Designing a minibinder against L-methionine sulfoximine/L-methionine sulfone acetyltransferase

The starting design is a 67-residue minibinder that lays its first two strands and part of its first helix against L-methionine sulfoximine/L-methionine sulfone acetyltransferase from Pseudomonas paraeruginosa. All structures and binding effects described here are computed, and none has been measured.

Target sequence: MSASIRDAGVADLPGILAIYNDAVGNTTAIWNETPVDLANRQAWFDARARQGYPILVASDAAGEVLGYASYGDWRPFEGFRGTVEHSVYVRDDQRGKGLGVQLLQALIERARAQGLHVMVAAIESGNAASIGLHRRLGFEISGQMPQVGQKFGRWLDLTFMQLNLDPTRSAP

Starting binder sequence: MKKEIVKKLLKYIYDYAEKNGYEPFDGEMRKKGKNIIYYFDFMNKKDDVIVFKIYLDEKGNVIKFER

This is the structural model for those sequences.
Amino acid sequence: MSASIRDAGVADLPGILAIYNDAVGNTTAIWNETPVDLANRQAWFDARARQGYPILVASDAAGEVLGYASYGDWRPFEGFRGTVEHSVYVRDDQRGKGLGVQLLQALIERARAQGLHVMVAAIESGNAASIGLHRRLGFEISGQMPQVGQKFGRWLDLTFMQLNLDPTRSAP
Amino acid sequence: MKKEIVKKLLKYIYDYAEKNGYEPFDGEMRKKGKNIIYYFDFMNKKDDVIVFKIYLDEKGNVIKFER
């Protein structure tokens, strides 16, 4: 049904936590294997706020979290300050409704408004559909790193893609 | 051999999408039990959705393909 996209508040953290832990347990969107607790997501929320980075949620009319998205520093060194890496998660029962695309598009708009230069996507290489979607949105493959991760008893290959958010802008 | 089957299925999926005016709008890998499922969600200009699923076992063998 119809969902709206908005900035997350603290009240959204239990829903975000449930989506995050489902991804940890059941997907290759996150290469962590240990579920986290609410305190972990609170710390993450606070860190995003201190960094000035958004957390967006897709929610229904009742305020239930159907998906969320954010970006953070790609690498923790000052020279990368114009480059962020995104993450987008949709609740399993809400898949196939375009929420992921809507969240990512909203996130791109926020990154552009914030003056960021590059958004990085890190995608498990077997996920051809996600790679295709990112390419449709203007991301291009920047690198492929075979077997750099592991989950579910398998080696995982990583594909990096990037979107130049403001290609005509000179370095500040 | 197993890579060959996946390549053939990917070609079929993307050829079908191109011929019928579908574009990718979502994608996911999900583990369900011992199976790994790759979802390919496509949408056409009329907002019709088609979903392809490639099911793999733990060893990476294709065990099912669904549309």

On the binder's first strand, Glu23 and Pro24 meet target Arg136, Phe25 lies on the target loop from Gly96 to Gly98, and Arg30 pairs with target Asp22 and Asp92. On the second strand, Tyr38 reaches target Glu124, while Tyr39 and Asp41 meet target Arg95. Each design below modifies the baseline, the best design so far.

1. K31N+D57W lowers predicted affinity. In the baseline, binder Lys31 on the first strand makes a backbone-to-backbone hydrogen bond with target Asn26 and rests against Phe152, while binder Asp57, in a loop, only grazes target Arg154. The altered binder cannot be placed reliably, and the effects of the two changes cannot be separated.

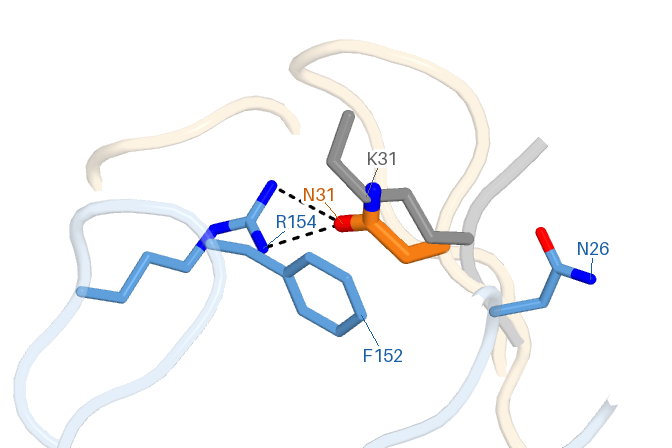
K31N near target Asn26, Phe152 and Arg154, with the old side chain gray, the new one orange and target residues blue. Dashes in these pictures mark polar contacts in a single prediction; the text counts only contacts that most of the models share.

2. With E23T+Y39L, predicted affinity is lower. Binder Glu23 normally forms a salt bridge with target Arg136, and binder Tyr39 lies against target Arg95. Threonine has no charge and leucine no flat ring, so either change could matter, but the new arrangement is too uncertain to say.

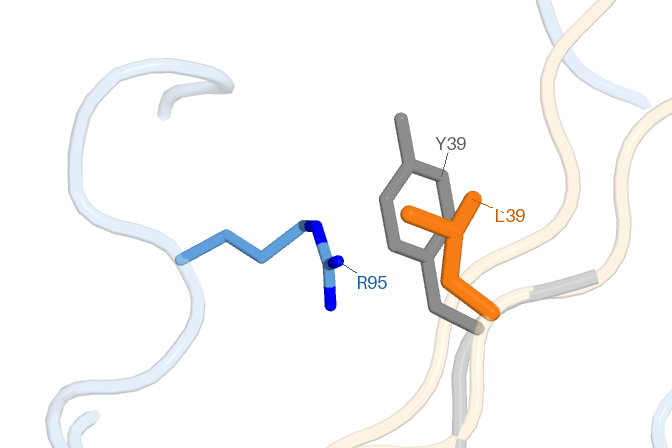
Y39L beside target Arg95.

3. K59W gives lower predicted affinity. Lys59 sits in a binder loop, just brushing target Arg154, yet the tryptophan version has no dependable placement. So light a contact does not explain the loss.

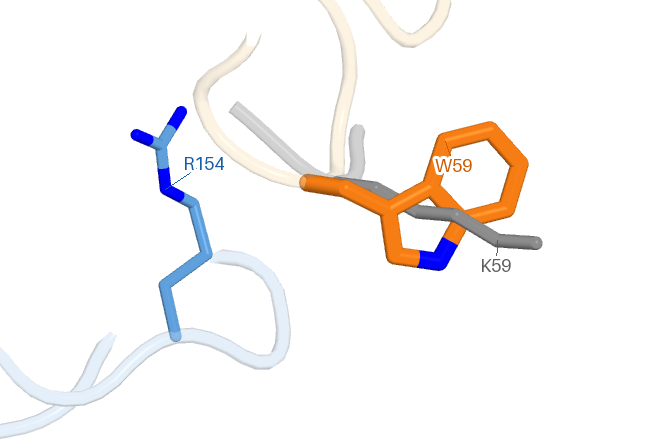
K59W beside target Arg154.

4. F40I lowers predicted affinity. On the binder's second strand, Phe40 covers target Ala128 and Ala129, whereas isoleucine reaches only Ala129. Binder Tyr14 and Pro24 gain contacts with this alanine patch, but packing against target Leu133, Phe152 and Arg154 is lost elsewhere. A broad ring probably covers these small side chains better than a branched one.

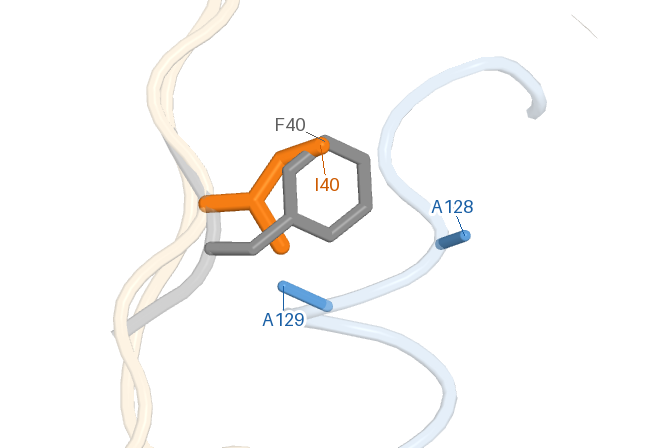
F40I with target Ala128 and Ala129.

5. For K32R+D41Y, predicted affinity is slightly higher, and both changes enter the baseline. On the binder's first strand, Arg32 forms a salt bridge with target Asp92, which lysine hardly reaches. Binder Tyr41 trades the aspartate's salt bridge with target Arg95 for packing against Arg95 and Gly96. Binder Asp26 and Gly27 also pick up polar contacts with that arginine, while binder Tyr39 loses touch with it. This design alone cannot show which change helps.

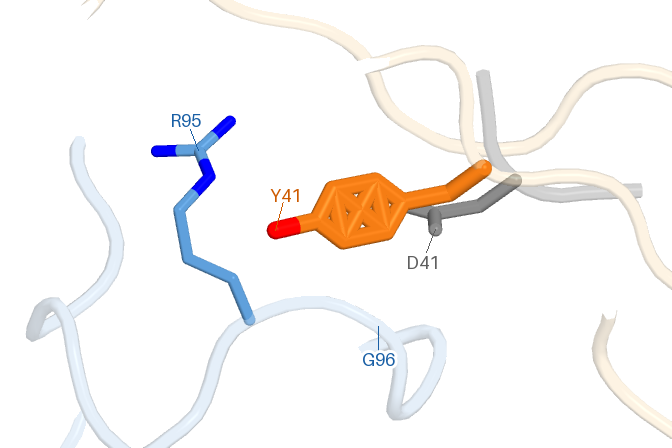
D41Y with target Arg95 and Gly96.

6. M29F+R30K makes predicted affinity much lower. In the baseline's first strand, Met29 rests on target Thr28 and Phe152, and Arg30 bridges target Asp22 and Asp92. Lysine may span those carboxylates less well, or the rigid phenylalanine may not fit. No trustworthy arrangement emerges to decide between them.

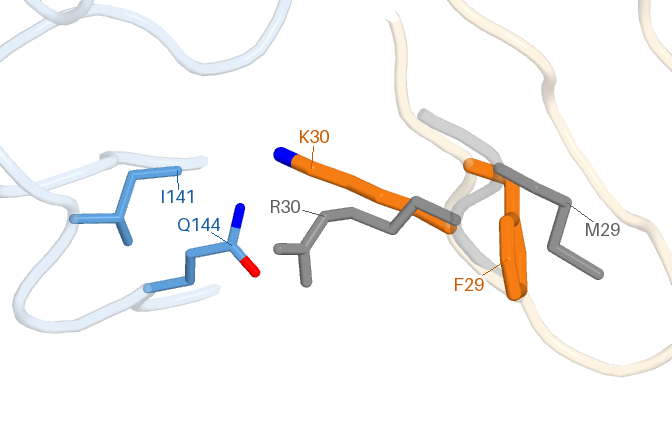
M29F+R30K with target Ile141 and Gln144, the old binder superimposed on the new pose.

7. G27I+K31L leaves predicted affinity much lower, with the binder's position unresolved. The backbone of binder Gly27 hydrogen-bonds to target Arg95 and Asn127 in the baseline, and a branched side chain could obstruct that close approach. Replacing binder Lys31, next to target Asn26 and Phe152, may contribute as well.

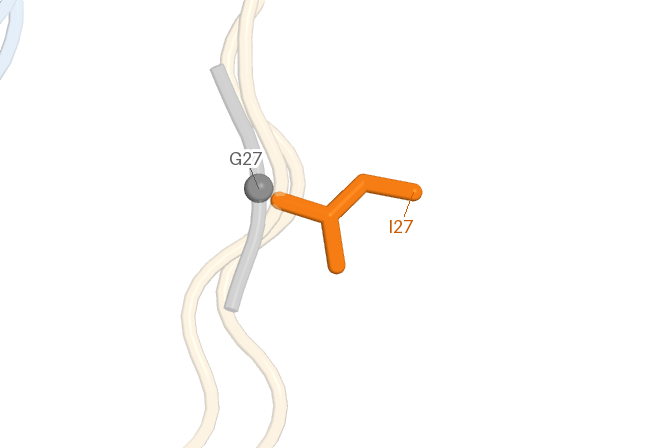
G27I, with the old binder superimposed on the new pose and no target residue near enough to draw.

8. R32K raises predicted affinity and is carried forward. Restoring lysine removes the salt bridge to target Asp92 and leaves no stable contact at this position, and binder Arg30 stops leaning on target Asn26. These losses do not account for the gain. The baseline now differs from the start only by D41Y, so that change is favorable by itself.

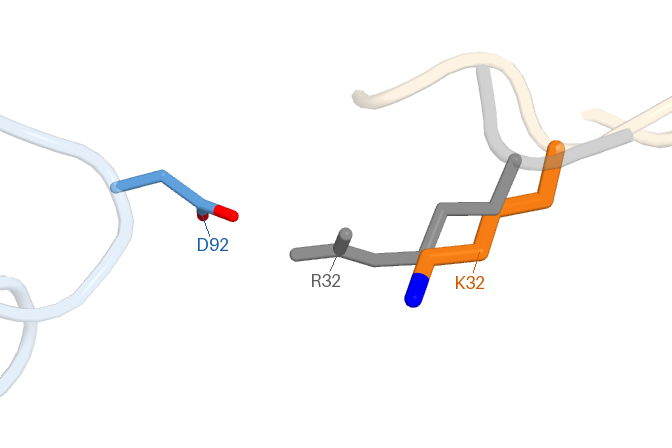
R32K beside target Asp92.

9. With P24W+Y38T, predicted affinity is much lower. Binder Pro24 fits against Ala129, Gly132 and Arg136 on a target helix, and its backbone hydrogen-bonds to that arginine. Binder Tyr38 hydrogen-bonds to target Glu124 and covers Gly126 and Asn127. Tryptophan may be too large for the proline's place, but with paired changes and no reliable complex, that is conjecture.

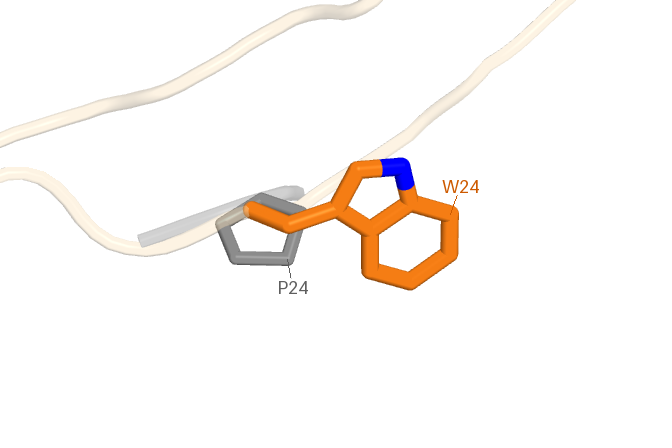
P24W, with the old binder overlaid on the new pose and no target residue within drawing range.

10. P24D+R30Y results in much lower predicted affinity and no well-defined placement. Aspartate puts a charge where binder Pro24 fits against the target helix, and tyrosine cannot reproduce the salt bridges from binder Arg30 to target Asp22 and Asp92. Either mismatch could be responsible.

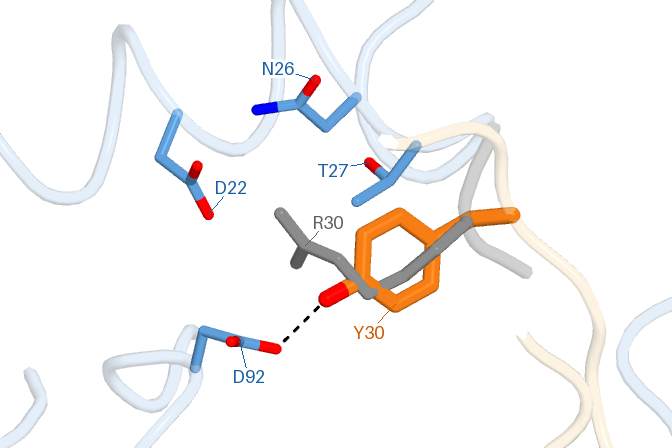
R30Y among target Asp22, Asn26, Thr27 and Asp92.

11. Y38T+Y41D gives much higher predicted affinity and becomes the baseline. Binder Thr38 gives up the tyrosine's hydrogen bond to target Glu124 and only skims Asn127 and Ala129, while binder Asp41 recovers its salt bridge with target Arg95. Binder Pro24 exchanges target Ala129 for Leu133. Binder Asp26 leaves target Arg95 to lie against Gly96 and hydrogen-bond to the Lys97 backbone. Because Y41D is a reversion, Y38T alone accounts for the gain over the start. The smaller side chain may let the neighboring strand settle better.

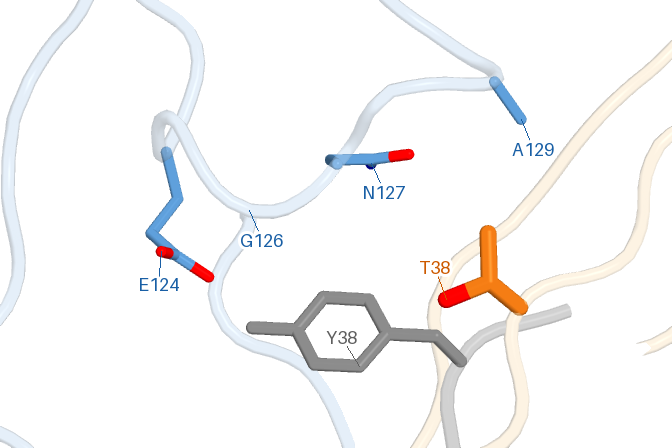
Y38T with target Glu124, Gly126, Asn127 and Ala129.

12. Y14I sharply lowers predicted affinity. From the binder's first helix, Tyr14 hydrogen-bonds to the backbone of target Ala128. Isoleucine has neither the reach nor the hydroxyl for this, a plausible cause of the loss, although its own contacts cannot be established.

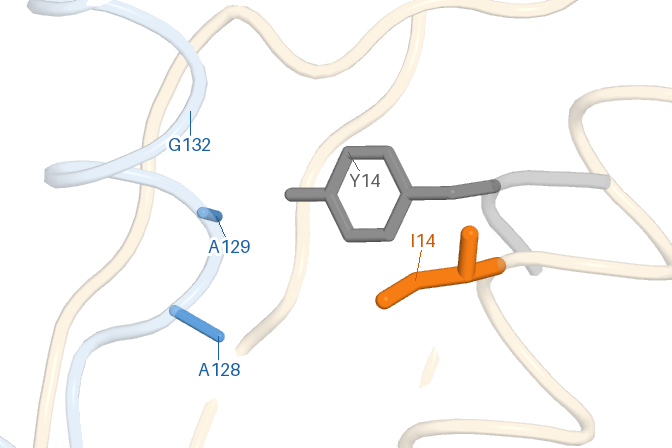
Y14I near target Ala128, Ala129 and Gly132.

13. For Y39L+D41F, predicted affinity is lower. Binder Leu39 loses the tyrosine's contact with target Arg95 and scarcely reaches Ala129. Binder Phe41 lies against target Arg95 and Gly96 but cannot form a salt bridge, and binder Arg30 now sits near the like-charged Arg95. Added packing by binder Tyr14 and Phe25 apparently does not compensate. Since tyrosine at position 41 helps in design 8, a ring there is not necessarily the cause.

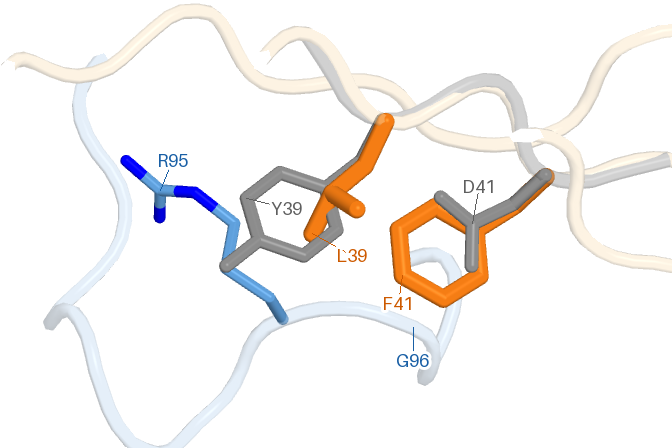
Y39L+D41F with target Arg95 and Gly96.

14. E28F+T38G makes predicted affinity much lower, and the complex is poorly defined. Binder Glu28, on the first strand, forms a salt bridge with target Arg95 despite lying near the like-charged Asp92. Phenylalanine removes the attraction along with the repulsion. Binder Thr38 has little contact to lose, but glycine could loosen its strand.

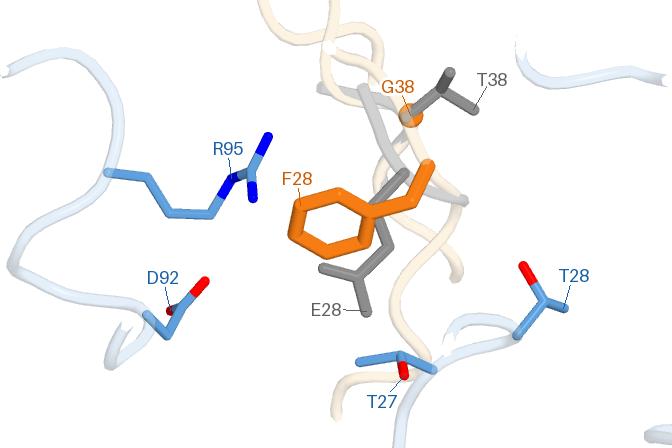
E28F+T38G with target Thr27, Thr28, Asp92 and Arg95, the old binder overlaid on the new pose.

15. K31L on its own yields much lower predicted affinity. Binder Leu31 keeps the backbone hydrogen bond to target Asn26 and the contact with Phe152, but no longer packs against Asn26. Binder Met29 gains contacts with target Thr28 and Glu124, as does binder Lys34 with target Arg154. The contacts do not explain so large a drop, though this polar edge may suit a long, charged side chain.

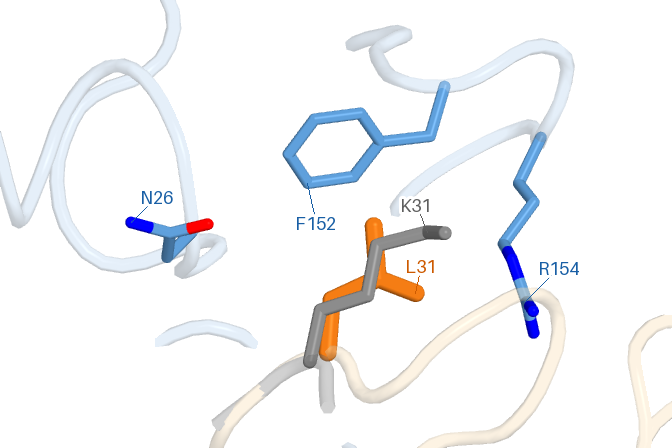
K31L with target Asn26, Phe152 and Arg154.

16. With P24A+R30K, predicted affinity is much lower and the binder has no reliable placement. Alanine offers the target helix less surface and rigidity than binder Pro24, and lysine lacks the forked tip with which binder Arg30 can engage target Asp22 and Asp92. Either could underlie the loss.

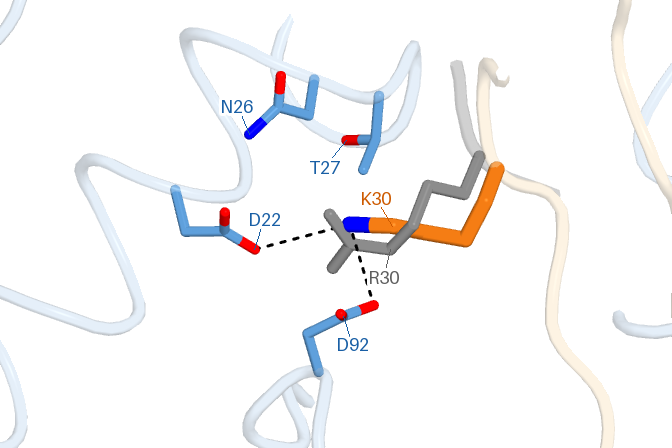
R30K among target Asp22, Asn26, Thr27 and Asp92.

The best overall is design 11, which differs from the start only by Y38T. Its predicted affinity is much higher than the starting design's, and its interface is modelled with confidence.

Final binder sequence: MKKEIVKKLLKYIYDYAEKNGYEPFDGEMRKKGKNIITYFDFMNKKDDVIVFKIYLDEKGNVIKFER

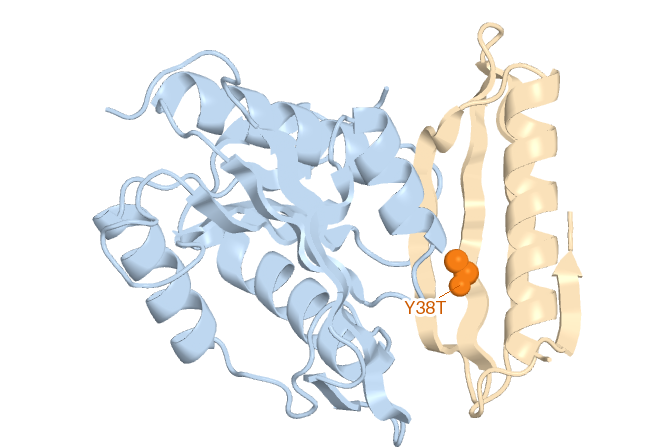
The whole final complex, with the target pale blue, the binder pale orange and the side chain changed by Y38T as orange spheres.

The predictions favor a binder that fits closely against the target helix from Ala128 to Arg136, using a hydrogen-bonding tyrosine at binder position 14, a compact proline at 24 and an aromatic ring at 40. Binder Phe25 and Asp26 cover the target loop from Gly96 to Gly98, and lysine is preferred at binder position 31, beside target Asn26 and Phe152. At position 38, a small, strand-friendly threonine is favored over tyrosine, even though it touches the target less.

The favored design also matches charges: binder Arg30 faces target Asp22 and Asp92, binder Glu23 faces target Arg136, and binder Glu28 and Asp41 join Tyr39 around target Arg95. Position 41 also accepts tyrosine in the starting background. Support for the residues at 23, 24, 28, 30 and 39 is less direct, since they are only changed in pairs.

The predictions argue against aliphatic replacements at 14, 31 and 40, tryptophan at 59 and arginine at 32, despite its added salt bridge. More tentatively, they disfavor bulk at 24 or 27 and glycine at 38.